# Nanobody swaps against an MscS C-terminal domain-containing protein

The target was a mechanosensitive ion channel MscS C-terminal domain-containing protein, possibly a single domain of it. The site was an acidic patch where a helix runs into a loop and a strand, with a second helix alongside.

Target sequence: MEKRRIHFTFGVVYGTSTKKLKKILGIVKDIFNEIELADIDRVHFKEFGDFSLNFEVAYYIGTGDYNKYMDVQQEINFALKEQFEKEGIEFAYPTQTIFVNK

Starting nanobody: EVQLLESGGGLVQPGGSLRLSCAASGRTDSLNGMGWFRQAPGKGREFVATIGWRLGIKYYGDSVKGRFTISRDNSKNTAYLQMNSLRAEDTAVYYCAASSKPKRWYLEQGGYDYWGQGTQVTVSS

All structures here were modelled, and every verdict on binding is a prediction drawn from them, not a measurement. Numbering is sequential along each chain and follows no antibody scheme.

At the start, the binder's CDR2 backbone, from W53 to I57, hydrogen-bonded to target E34. In CDR3, K103 bonded to the target backbone, while W105 and L107 rested against target E34 and E36, respectively. This nanobody was the first working design, and only swaps predicted to improve it were carried forward.

## Step 1: G52K and Y59F

In CDR2, G52 grazed target E34, while Y59 lay against target E36 and hydrogen-bonded to its backbone. Together, the swaps were expected to hurt badly. No reliable binding pose emerged. Lysine may have crowded the loop, and phenylalanine lacks tyrosine's hydroxyl, but the two effects could not be separated.

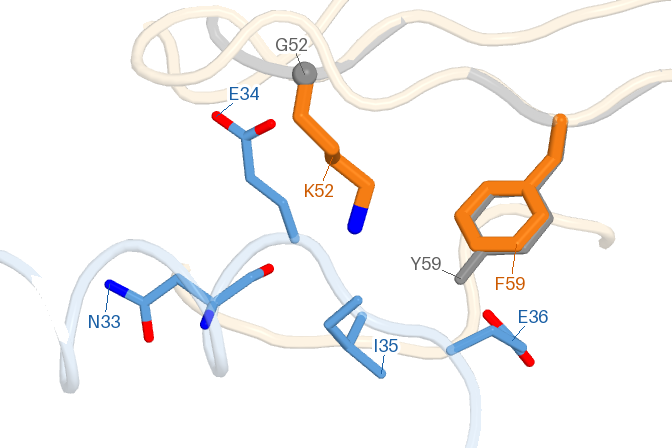
G52K and Y59F laid onto the earlier pose near target N33, E34, I35 and E36, with old side chains gray, new ones orange and target residues blue. The close-ups each come from a single predicted structure, whose polar contacts are dashed; some don't hold up in repeat predictions, and the text doesn't count them.

## Step 2: Y106R

Y106 in CDR3 had no lasting contact with the target. Arginine was expected to help, and it entered the working design. R106 lay against target E34, bonded to its backbone, and engaged target E36 through a salt bridge and its own backbone. A flexible, positive side chain plausibly suited this acidic surface.

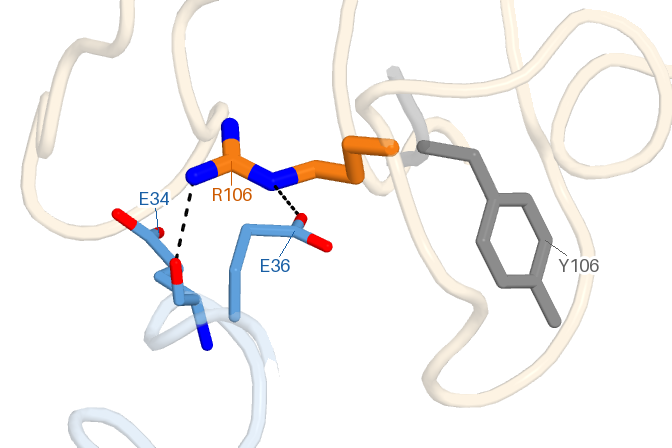
Y106R beside target E34 and E36.

## Step 3: I57H

I57 in CDR2 sat against target E34 and I35, with its backbone bonded to E34. This swap was expected to hurt severely, and the variant could not be placed with confidence. A polar ring was probably a poor substitute for an aliphatic side chain next to target I35.

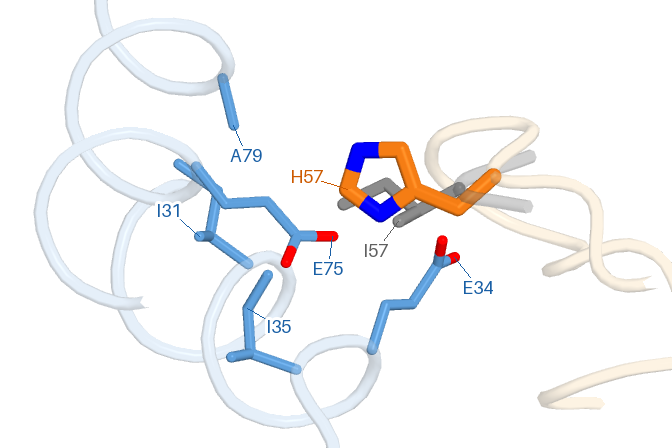
I57H among target I31, E34, I35, E75 and A79.

## Step 4: G52H and K103Y

Binder G52 skimmed target E34, and K103 hydrogen-bonded to the backbone of target A38. The pair was expected to hurt greatly. Modelling found no convincing pose, so crowding in CDR2 and loss of the lysine's amino group in CDR3 both remained possible causes.

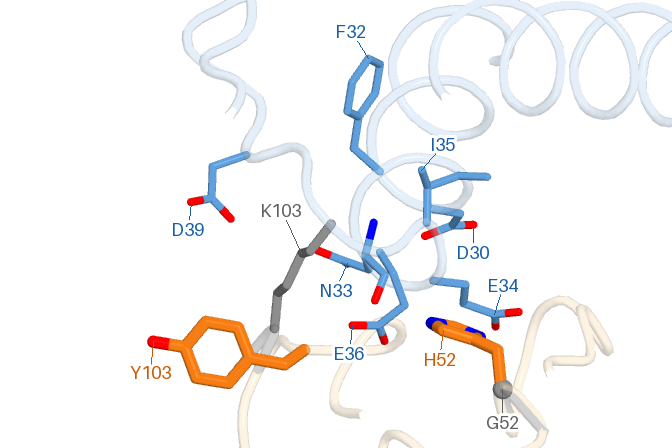
G52H and K103Y laid onto the earlier pose, near target D30, F32 to E36, and D39.

## Step 5: G52I

Binder G52, still only brushing target E34, was now changed alone. Isoleucine was expected to hurt badly and left no dependable pose. Glycine may have allowed a backbone shape or close approach that CDR2 needed around target E34.

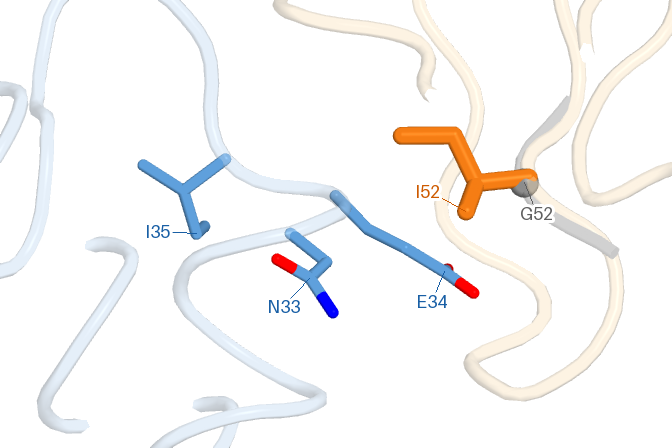
G52I laid onto the earlier pose beside target N33, E34 and I35.

## Step 6: W53V and L55I

Both CDR2 residues bonded to target E34 through their backbones, and L55 also nestled against target D30, I31, E34 and Q83. These swaps were expected to help, and both joined Y106R in the working design.

I55 kept the leucine's contacts, while V53 only grazed target E34. Binder R54 lost its salt bridge to target D30, and binder Y59 and R106 lost hydrogen bonds to target E75 and E34, respectively. The contacts did not explain the gain, and neither swap could be credited alone.

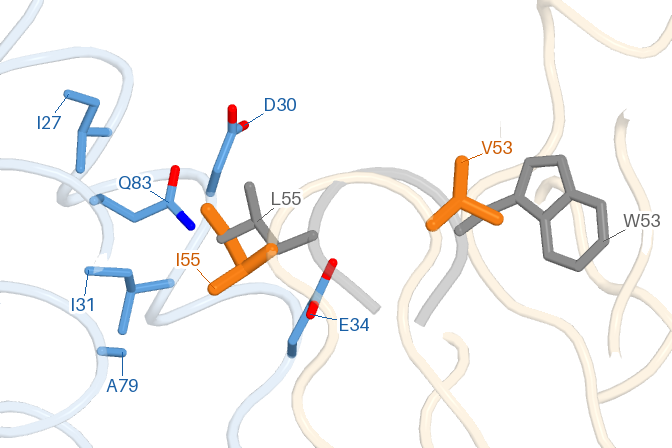
W53V and L55I with target I27, D30, I31, E34, A79 and Q83.

## Step 7: I55A and Y59K

Binder I55 spanned the two target helices, touching D30, I31, E34 and Q83, while binder Y59 held target E36. The combination was expected to hurt. A55 no longer packed against target Q83, though its backbone bonded to it, and K59 traded target E36 for a salt bridge with E75. That charge pair apparently did not repay the lost bulk or the lost hold on E36.

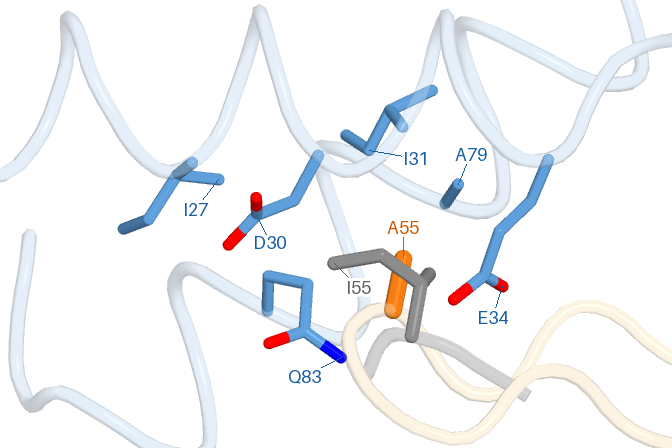
I55A near target I27, D30, I31, E34, A79 and Q83.

## Step 8: R54N and Y59V

In CDR2, R54 leaned on target D30 and bonded through its backbone to target E34, and Y59 still held target E36. Replacing both was expected to hurt. N54 preserved the arginine's contacts, but V59 had no steady partner. The missing tyrosine was a plausible cause, although losing a positive charge near target D30 may also have mattered.

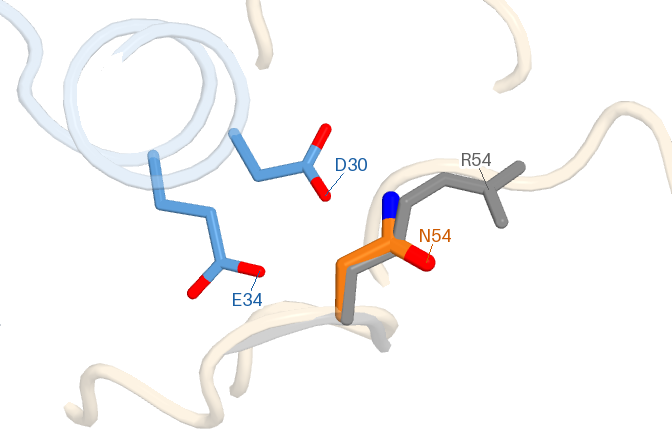
R54N beside target D30 and E34.

## Step 9: G52H and I55H

Binder G52 lay at the edge of target E34, and I55 rested on target D30, I31, E34 and Q83. Histidines at both positions were expected to hurt considerably. No trustworthy pose resulted. This matched the earlier glycine replacements, so the part played by I55H stayed unknown.

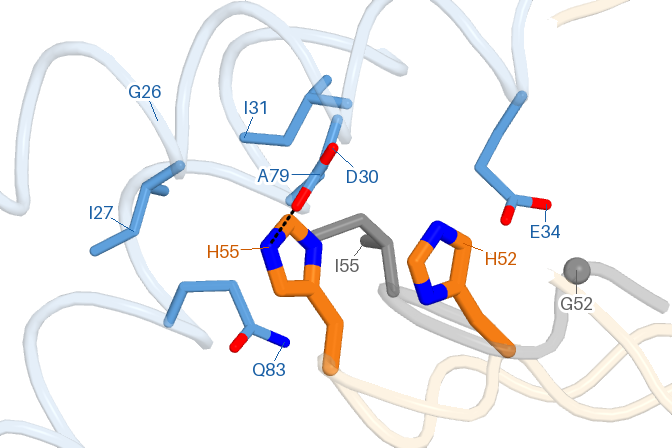
G52H and I55H with target residues including D30, I31, E34 and Q83.

## Step 10: R106V

By now, binder R106 made only faint contact with target E36. Valine was expected to make little difference, so arginine stayed. V106 had no stable contact, while the backbones of binder P102 and R104 gained hydrogen bonds to target N33. These may have compensated, or part of the benefit in step 2 may have come from removing tyrosine.

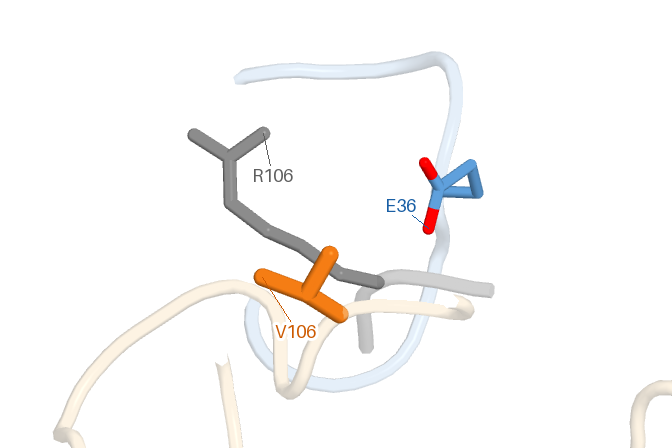
R106V beside target E36.

## Step 11: G52T and Y59N

Binder G52 just reached target E34, and Y59 lay along target E36, bonded to its backbone. The two swaps were expected to hurt heavily, and no pose could be assigned with confidence. Losing glycine may have been enough, though asparagine also lacks tyrosine's reach and packing surface.

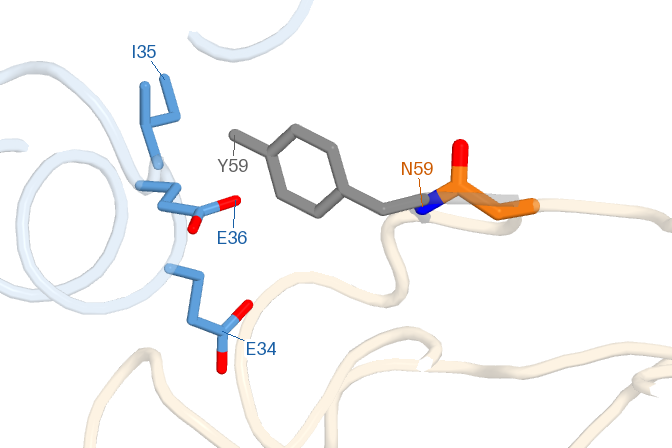
Y59N near target E34, I35 and E36.

## Step 12: L107E and Y112A

In CDR3, L107 scarcely met target E36, and Y112 had no regular target contact. The pair was expected to help, and both swaps were carried forward.

Neither new residue held the target steadily, but others in the loop gained contacts. Binder P102 settled against target N33, K103 against target E36, and the R104 backbone bonded to E36. The benefit was probably indirect, through a change in CDR3 shape, and could have come from either swap or both.

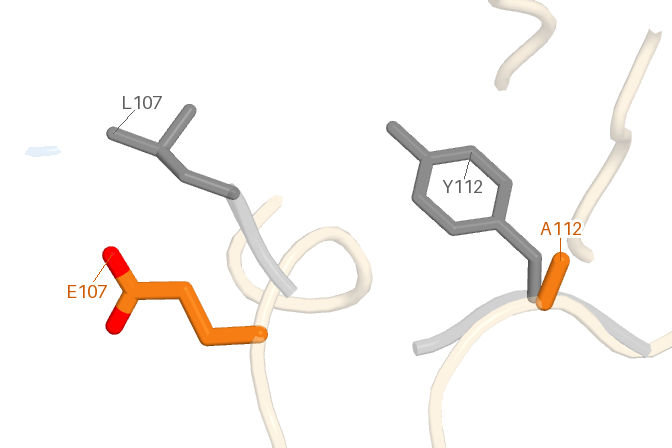
L107E and Y112A, with the old binder laid onto the new pose and no target residue close enough to draw.

## Step 13: R104L

R104 in CDR3 packed against and hydrogen-bonded with target E36, and formed a salt bridge with target D39. Leucine here was expected to hurt sharply. L104 touched only target E34, and binder Y59, P102 and K103 each lost some packing. A neutral, nonpolar side chain could not replace the arginine's polar bonds, which likely anchored the loop.

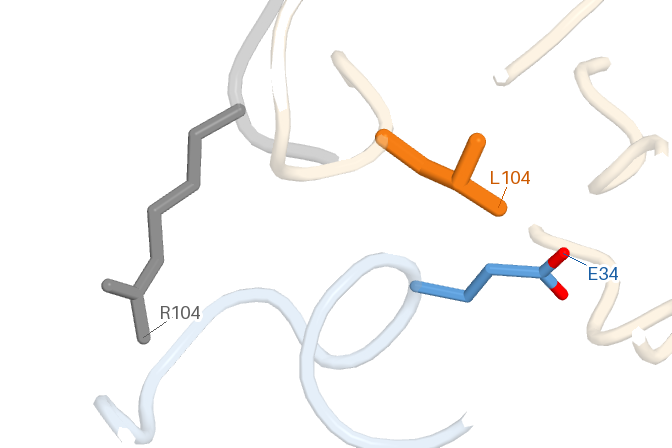
R104L near target E34, with the old binder laid onto the new pose.

## Step 14: G52Y

Binder G52 still had only a glancing contact with target E34. Tyrosine was expected to hurt, though less than the earlier swaps involving this position. Y52 lay against target E34 and E36 and hydrogen-bonded to E36. However, binder V53 lost its backbone bond to E34, and P102 and K103 lost some packing. Since this large residue fared better than isoleucine had, disturbed loop geometry seemed a likelier explanation than size alone.

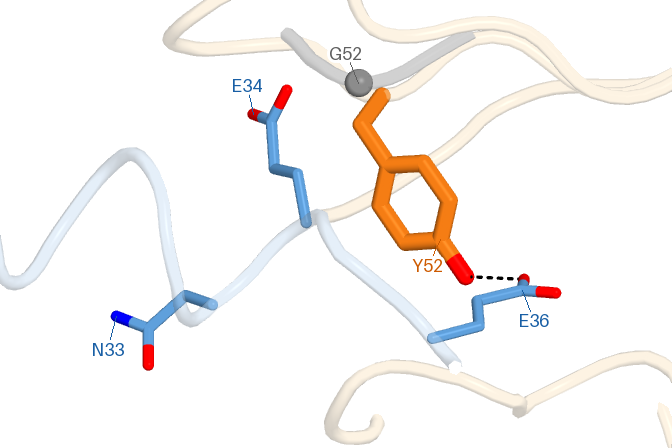
G52Y beside target N33, E34 and E36.

## Step 15: I55L and K103P

Binder I55 touched target D30, I31, E34 and Q83. Binder K103 bonded to the backbones of target F32, I35 and A38, lay along N33, E34 and E36, and paired with the charge of D39. The swaps were expected to hurt by a wide margin.

L55 kept the isoleucine's contacts, but P103 retained only its packing against target E34 and E36, and binder R104 lost its hydrogen bonds to E36. Proline, which has no side-chain amino group and restricts the backbone, was the likelier cause, although it was not tried alone.

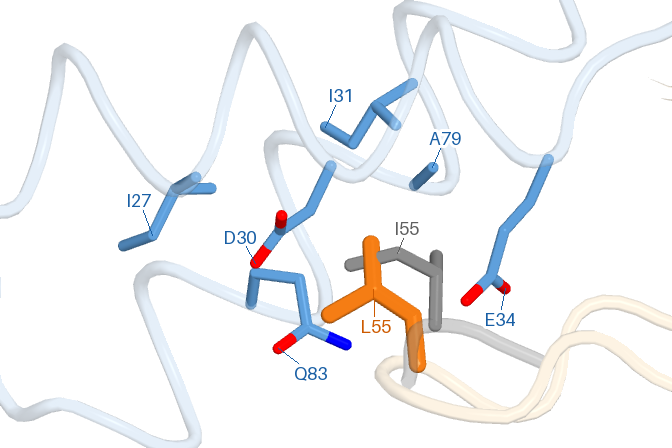
I55L among target I27, D30, I31, E34, A79 and Q83.

## Step 16: I57R

Binder I57 pressed against target E34, I35 and E75, with its backbone bonded to E34. The change was expected to hurt a great deal. R57 gained a salt bridge with target E75 but lost contact with I35. As with histidine, the result suggested that nonpolar fit mattered more here than polar bonding.

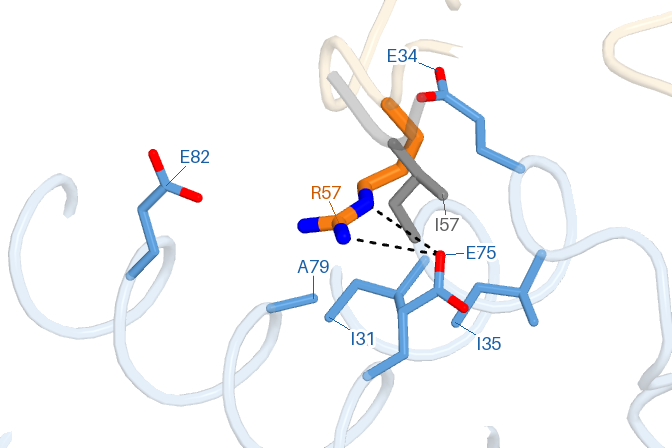
I57R with target I31, E34, I35, E75, A79 and E82.

## The final design: W53V, L55I, Y106R, L107E and Y112A

The working design from step 12 was the best overall. It had a confidently modelled interface and was predicted to bind far better than the start.

Final sequence: EVQLLESGGGLVQPGGSLRLSCAASGRTDSLNGMGWFRQAPGKGREFVATIGVRIGIKYYGDSVKGRFTISRDNSKNTAYLQMNSLRAEDTAVYYCAASSKPKRWREEQGGADYWGQGTQVTVSS

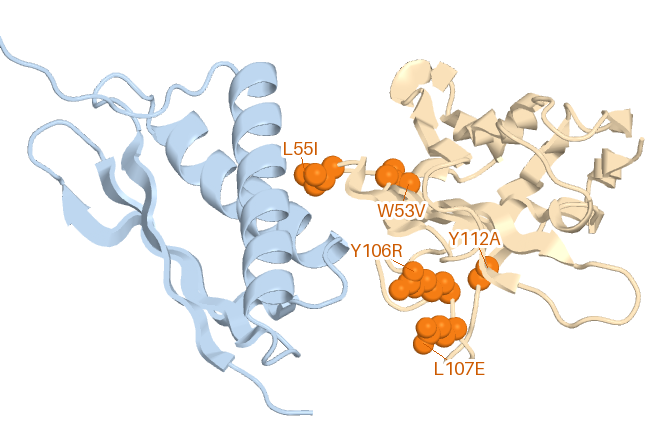
The whole final complex, with the target pale blue, the binder pale orange and side chains that differ from the start as orange spheres.

## What this target wants from a binder

The predictions favored a CDR2 whose backbone, from position 53 to 57, hydrogen-bonded to target E34. Around it, they favored glycine at 52, a bulky aliphatic residue at 55 between the target helices, and isoleucine at 57 against target I35. Tyrosine at 59 appeared useful for holding target E36, although it was never changed alone.

In CDR3, they favored long, positive side chains: K103 to reach the target backbone at F32, I35 and A38, and R104 to hold target E36, with both pairing with target D39. Binder position 106 accepted arginine or valine, and E107 with A112 was favored as a pair despite making no steady contact.

The swaps to avoid, by these predictions, were those that replaced binder G52, put a polar or charged residue at 57, or removed the positive side chains at 103 and 104. Even on this acidic site, a new salt bridge to target E75 did not make up for the contacts given up with it.